# A Minibinder for Pyridoxamine 5'-Phosphate Oxidase

A tryptophan marked the site, sharing a helical surface with serines, alanines, a leucine and two arginines. The target was pyridoxamine 5'-phosphate oxidase from Betaproteobacteria, and its partner was a 63-residue minibinder. All structures and binding outcomes described here were computed rather than measured.

Target sequence: MSALLAPAGTPVGAPLSATLHEQLWRELAVAADRRGHPWRTPSLATVSPDGLPDARTVVLREVDPDQERLIFFTDARSPKVGQLKTQPRAVLVMWSAELGWQLRIQIDCQVEVSGLAVSSRWARLRSTPAAQDYLAPLPPGSPADAPPSGLAAREHFAVVQAQVLEMDWLELAATGHRRARLSAGQPPVWLQP

Starting binder: MRKYRIALTNEDKAYLFNDNGEILSKGSVDKAFEFIDLVKDLFEIEAPDVIKGNYFFIDLKEK

This is the structural model for those sequences.
Amino acid sequence: MSALLAPAGTPVGAPLSATLHEQLWRELAVAADRRGHPWRTPSLATVSPDGLPDARTVVLREVDPDQERLIFFTDARSPKVGQLKTQPRAVLVMWSAELGWQLRIQIDCQVEVSGLAVSSRWARLRSTPAAQDYLAPLPPGSPADAPPSGLAAREHFAVVQAQVLEMDWLELAATGHRRARLSAGQPPVWLQP
Amino acid sequence: MRKYRIALTNEDKAYLFNDNGEILSKGSVDKAFEFIDLVKDLFEIEAPDVIKGNYFFIDLKEK
């Protein structure tokens, strides 16, 4: 059951509950910690070097509400890494049927393949089943019959740090739809759904 | 109990310490992970979720 406690229209004072900004960042943090949360597996839209759209599902690993930053892990050999290095602006799209919420997030990405940001996260991940995704001898998307490409000691783990620039929130409810744009340090701008 | 500690740094270097805090070896972060892979069946590997200063510590504890 969707909560109808969010402000309707333009709020004049602080609501009795958390602001929309606080609610969204809290829900993002929950998604990173809870398998099965629909926002844990958003779509990431990027631009290829040829200027064409490309997209795939990624897994939301960490959320930093204070810095308004999101963290994803990826294989350093995957096409999205090259795409983000040439055009770091990207969009995340996520949907929760339970909440009736779509969130579209403008992000600015930095891909890291070395340093403590990578090695500390790899150290924690490598003892889990998820580590196997980054130890495969072939990069994602390789032909199924291609010969093994990796060396035994090589790690292909990369960290994407995504700075959130703006969020577009859409609520679909039987009682009425609402839409807002959120930018850092600003009150929400209410929009036509 | 902890038998070894590995300290990772931002410069892709790593240090191996014994249980007395003495440095046994230094090398690359990649070499540290190779070492962990070599001995992972002998130890319980603990990696906390916090970077401390300029280091990230990984503890190798006897099973």

In the starting model, binder F33 lay against target W122, A123 and R126, while binder D37 formed a salt bridge with that arginine. Each trial made substitutions in the incumbent, the best binder design so far.

## Trial 1: D30→E + A47→V

Binder D30, on helix 1, sat near the like charge of target E155, and loop residue A47 touched target A123. The predicted verdict was an improved binder, which became the incumbent.

E30 reached target W122 and hydrogen-bonded to the backbone of target R154, while V47 spanned target A123, R124 and S127. The longer acid, the added nonpolar bulk or both may have helped.

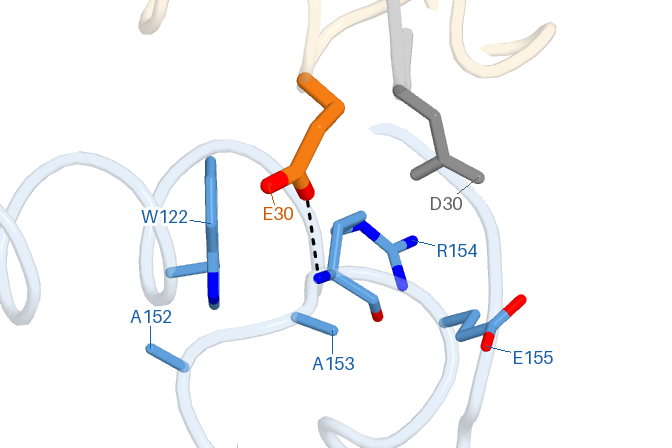
D30→E, with the old side chain gray, the new one orange, and target W122, R154, E155 and neighbors blue. These views use one predicted model apiece and draw its polar contacts as dashes; the text follows the consensus of the predictions, so the two can differ.

## Trial 2: F33→V

Valine replaced the helix 1 ring that covered target W122, A123 and R126. Relative to the incumbent, F33→V was predicted to bind worse, and it was dropped.

The variant could not be placed reliably on the target. Valine was probably too short to cover the same patch.

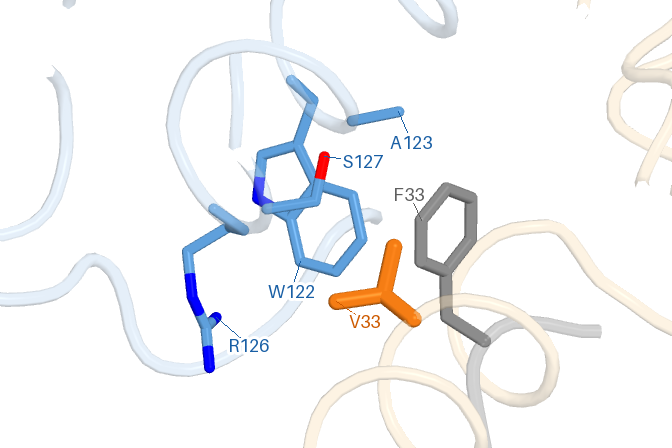
F33→V beside target W122, A123, R126 and S127.

## Trial 3: L38→K + D49→K + V50→E

Binder loop residue D49 lay against target R124 and formed a salt bridge with it, whereas L38 and V50 had no lasting target contact. All told, the variant bound more strongly in the prediction and became the incumbent.

K49 still leaned on the arginine, without the salt bridge, and K38 and E50 stayed out of the interface. These contacts did not explain the gain.

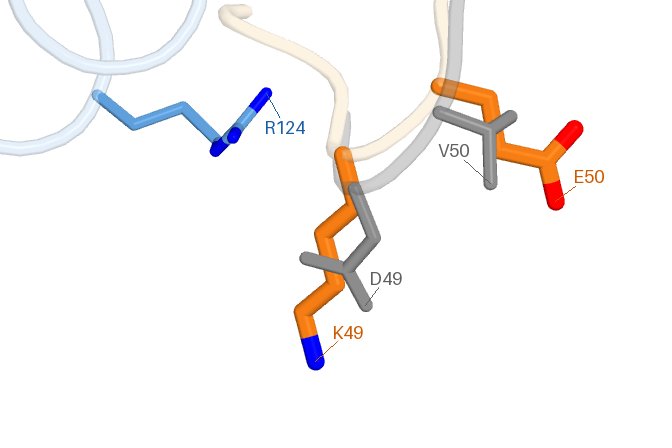
D49→K + V50→E with target R124.

## Trial 4: K49→E + F56→W

Binder K49 touched target R124, and F56, on strand 5, rested on target S120, A123 and R124. I'd call the pair a heavy loser for predicted binding, and it was discarded.

No dependable binding arrangement emerged. Tryptophan may have crowded the target helix, though its effect could not be separated from the charge reversal.

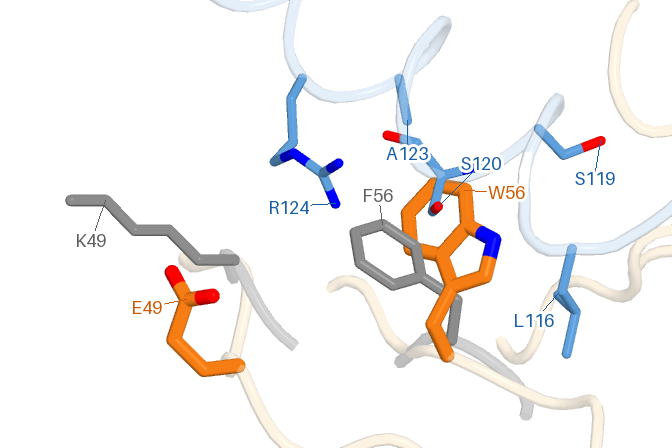
K49→E + F56→W overlaid on the incumbent's pose, near target S120, A123 and R124.

## Trial 5: L8→Q

Binder L8, on strand 1, sat against target S119. With L8→Q made, binding was expected to be far poorer, so leucine stayed.

The variant's position became uncertain. A polar amide may have been costly where leucine had supplied nonpolar packing.

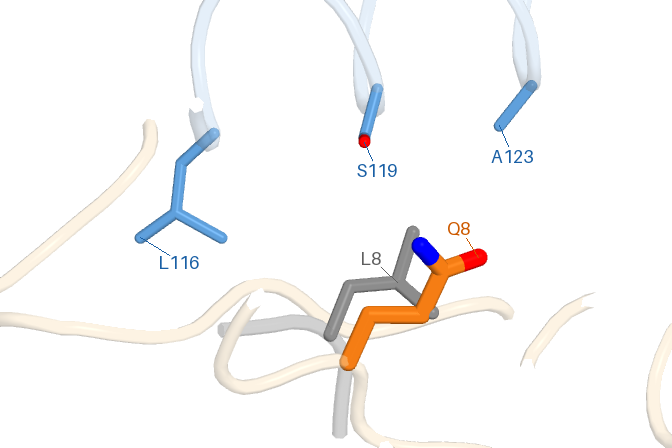
L8→Q with target L116, S119 and A123.

## Trial 6: F33→P

Proline took the place of the binder's ring over target W122, A123 and R126. The computed verdict was a severely impaired binder, and the incumbent stood.

Modelling gave no trustworthy complex. Proline removed the aromatic surface and, lacking a backbone amide hydrogen, probably also disturbed helix 1.

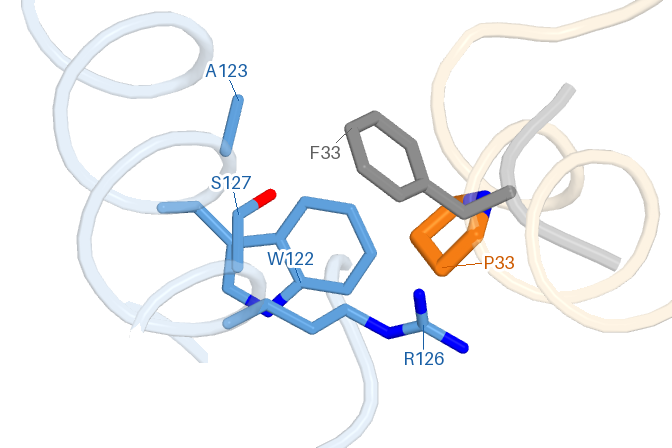
F33→P overlaid on the incumbent's pose, near target W122, A123 and R126.

## Trial 7: N10→Y + K49→R + I51→M

In the binder's loops, N10 touched target L116 and hydrogen-bonded to its backbone, K49 met target R124, and I51 covered target L116 and S120. Relative to the incumbent, predicted binding was far worse, and none of the three was kept.

The variant had no well-defined placement. Tyrosine may have been too bulky to preserve the hydrogen bond, but no substitution was isolated.

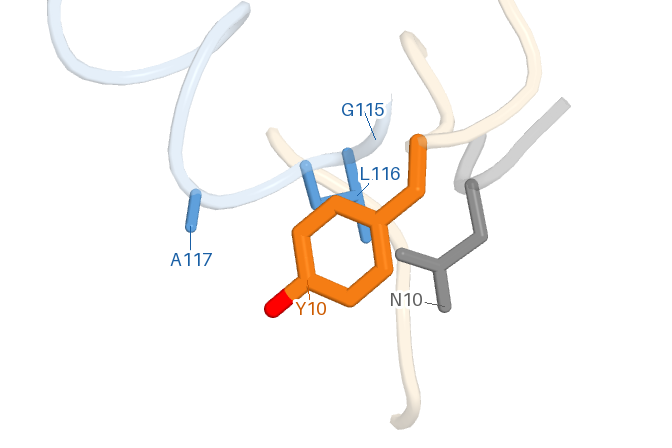
N10→Y overlaid on the incumbent's pose, near target G115, L116 and A117.

## Trial 8: L8→I + F33→Q + P48→V

Binder L8 touched target S119, F33 occupied the patch beside target W122, and loop residue P48 grazed target R124. All told, the variant was predicted to bind far more weakly and was set aside.

Its contacts could not be assigned with confidence. Losing the ring was a plausible cause, although the other substitutions may have contributed.

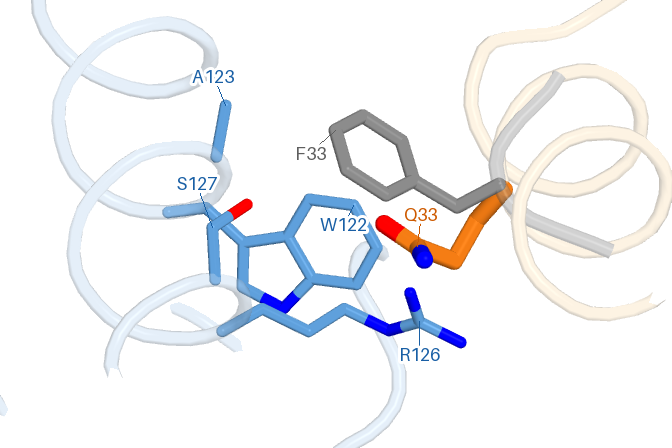
F33→Q overlaid on the incumbent's pose, near target W122, A123 and R126.

## Trial 9: F33→I

A branched aliphatic side chain replaced the binder's ring against target W122, A123 and R126. I'd call F33→I a major loss for modelled binding, and phenylalanine remained.

I33 retained target A123 and R126 but lost W122. Binder V29 shifted from target W122 and R154 to S119, and binder D12 lost its hydrogen bond to the target G115 backbone, although binder E30 gained one to W122. Nonpolar character alone was apparently insufficient without the ring's reach.

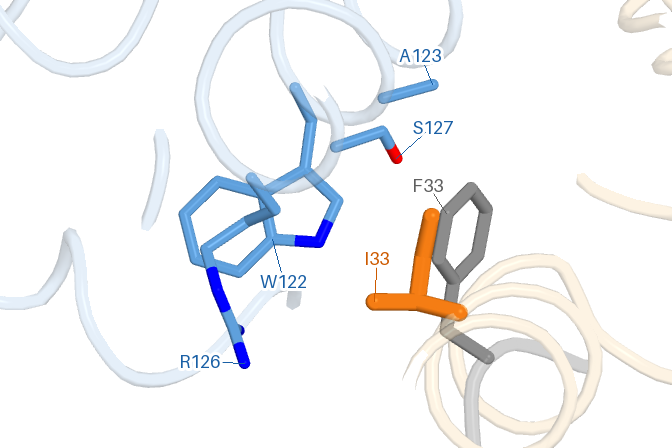
F33→I beside target W122, A123, R126 and S127.

## Trial 10: F33→N + F56→W

Between them, these binder phenylalanines covered target S120, W122, A123, R124 and R126. With both replaced, binding was expected to be much poorer, and the incumbent held.

No convincing docked structure resulted. A small polar residue at one position and a larger ring at the other could each have spoiled the fit.

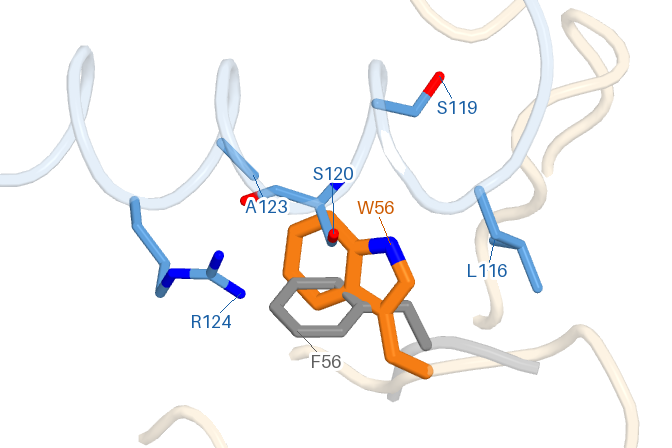
F56→W overlaid on the incumbent's pose, near target S120, A123 and R124.

## Trial 11: I36→L

Binder I36, on helix 1, made no consistent contact with the target. The predicted verdict was an improved binder, and I36→L was carried forward.

L36 only brushed target R126, while binder F33 gained contact with target R154. Binder L8 lost its packing and D12 its hydrogen bond with target S119, and binder V29 left target W122. Leucine suits helices better than isoleucine and may have resettled this one, but the mixed contact changes offered no clear explanation.

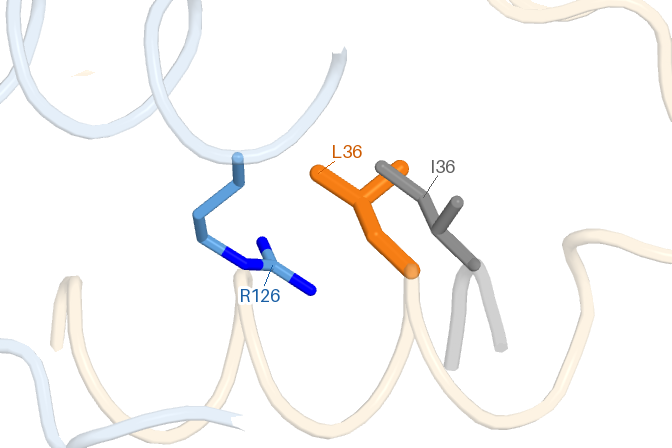
I36→L with target R126.

## Trial 12: N10→Q + N54→D

Binder N10 lay on target L116 and bonded to its backbone, while loop residue N54 skimmed the same leucine. Relative to the incumbent, the pair was predicted to bind about the same, and it was not adopted.

Q10 kept the hydrogen bond but rested on target G115, and D54 remained peripheral. One contact seemed to have been traded for another.

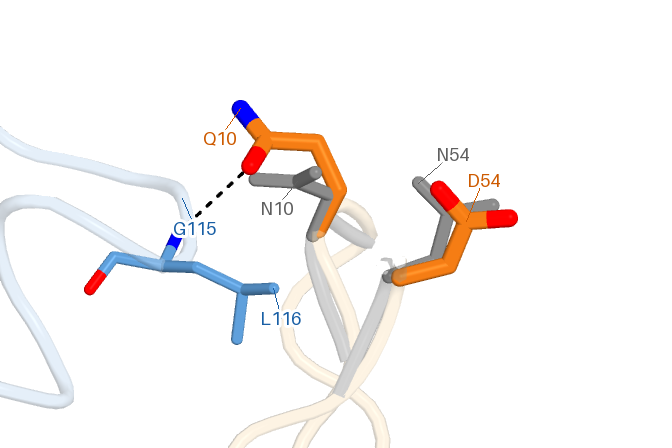
N10→Q + N54→D with target G115 and L116.

## Trial 13: I51→V + I58→V

Binder I51 bridged target L116 and S120, and I58, on strand 5, just reached target A123. All told, computed binding was far weaker, so both isoleucines stayed.

V51 lost target S120, and V58 had no stable contact. Binder F56 picked up target A123, while binder E30 ceased packing against target R154. Trimming the two side chains probably loosened the fit against these small residues.

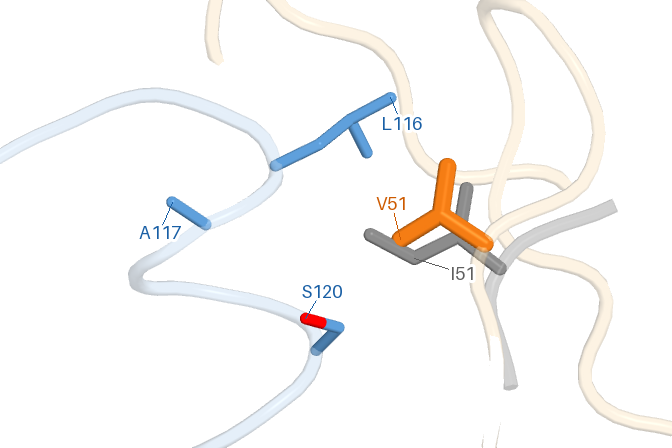
I51→V with target L116, A117 and S120.

## Trial 14: F17→L + K52→E + N54→D

Binder F17, on strand 2, and loop residue K52 lay outside the interface, and N54 grazed target L116. I'd call this set a loser for predicted binding, and it was dropped.

The contacts were essentially unchanged and left the loss unexplained. Altered internal packing or added negative charge might have mattered.

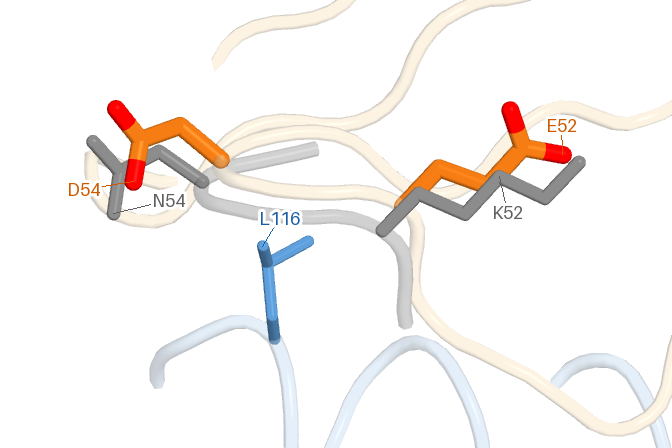
K52→E + N54→D with target L116.

## Trial 15: N10→Q + S28→P

Binder N10 held target L116 through packing and a backbone hydrogen bond, while S28, on strand 3, had no regular target contact. With both substitutions made, binding was expected to be better, and the variant became the incumbent.

Q10 again kept the bond and moved onto target G115, and P28 stayed clear of the interface. Proline may have stiffened the approach to helix 1, but neither substitution was tested alone.

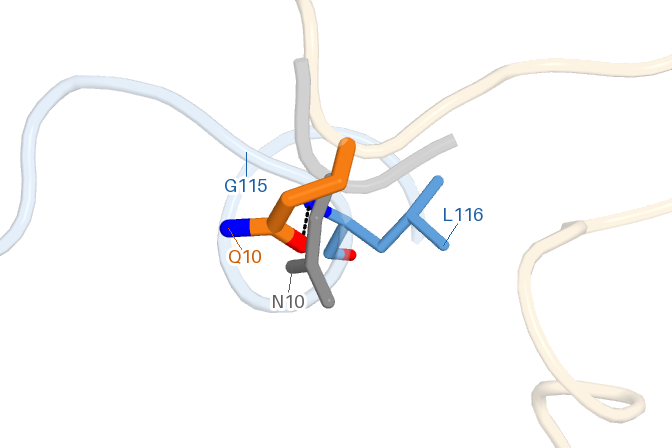
N10→Q with target G115 and L116.

## What the target favored

The design from trial 15 was the best overall, with a confidently modelled interface and far better predicted binding than the start. It carried N10→Q + S28→P + D30→E + I36→L + L38→K + A47→V + D49→K + V50→E.

Final binder: MRKYRIALTQEDKAYLFNDNGEILSKGPVEKAFEFLDKVKDLFEIEVPKEIKGNYFFIDLKEK

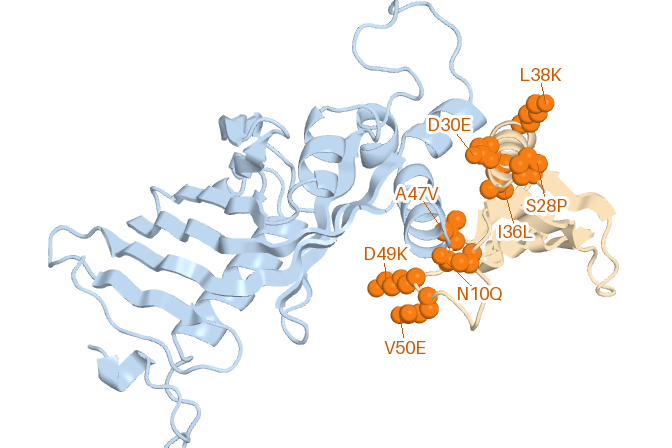
The final complex, with the target pale blue, the binder pale orange and side chains that differ from the start as orange spheres.

The predictions favored nonpolar side chains fitted along the target helix. Binder F33 covered target W122, A123 and R154, and binder V47 covered target A123, R124 and S127. Binder I51 and F56 met target S120, with I51 also reaching target L116.

Polar residues bordered this patch. Binder Q10 and D12 hydrogen-bonded to the target backbone at L116 and G115, and binder K49 made a backbone hydrogen bond with target R124. The binder acids D12 and D37 paired with target R154 and R126. Binder E30 lay on target R154, though still near the like charge of target E155.

The predictions also favored leucine at binder positions 8 and 36. They disfavored every tested replacement of F33, glutamine at position 8, and combinations that enlarged F56 or shortened I51 and I58.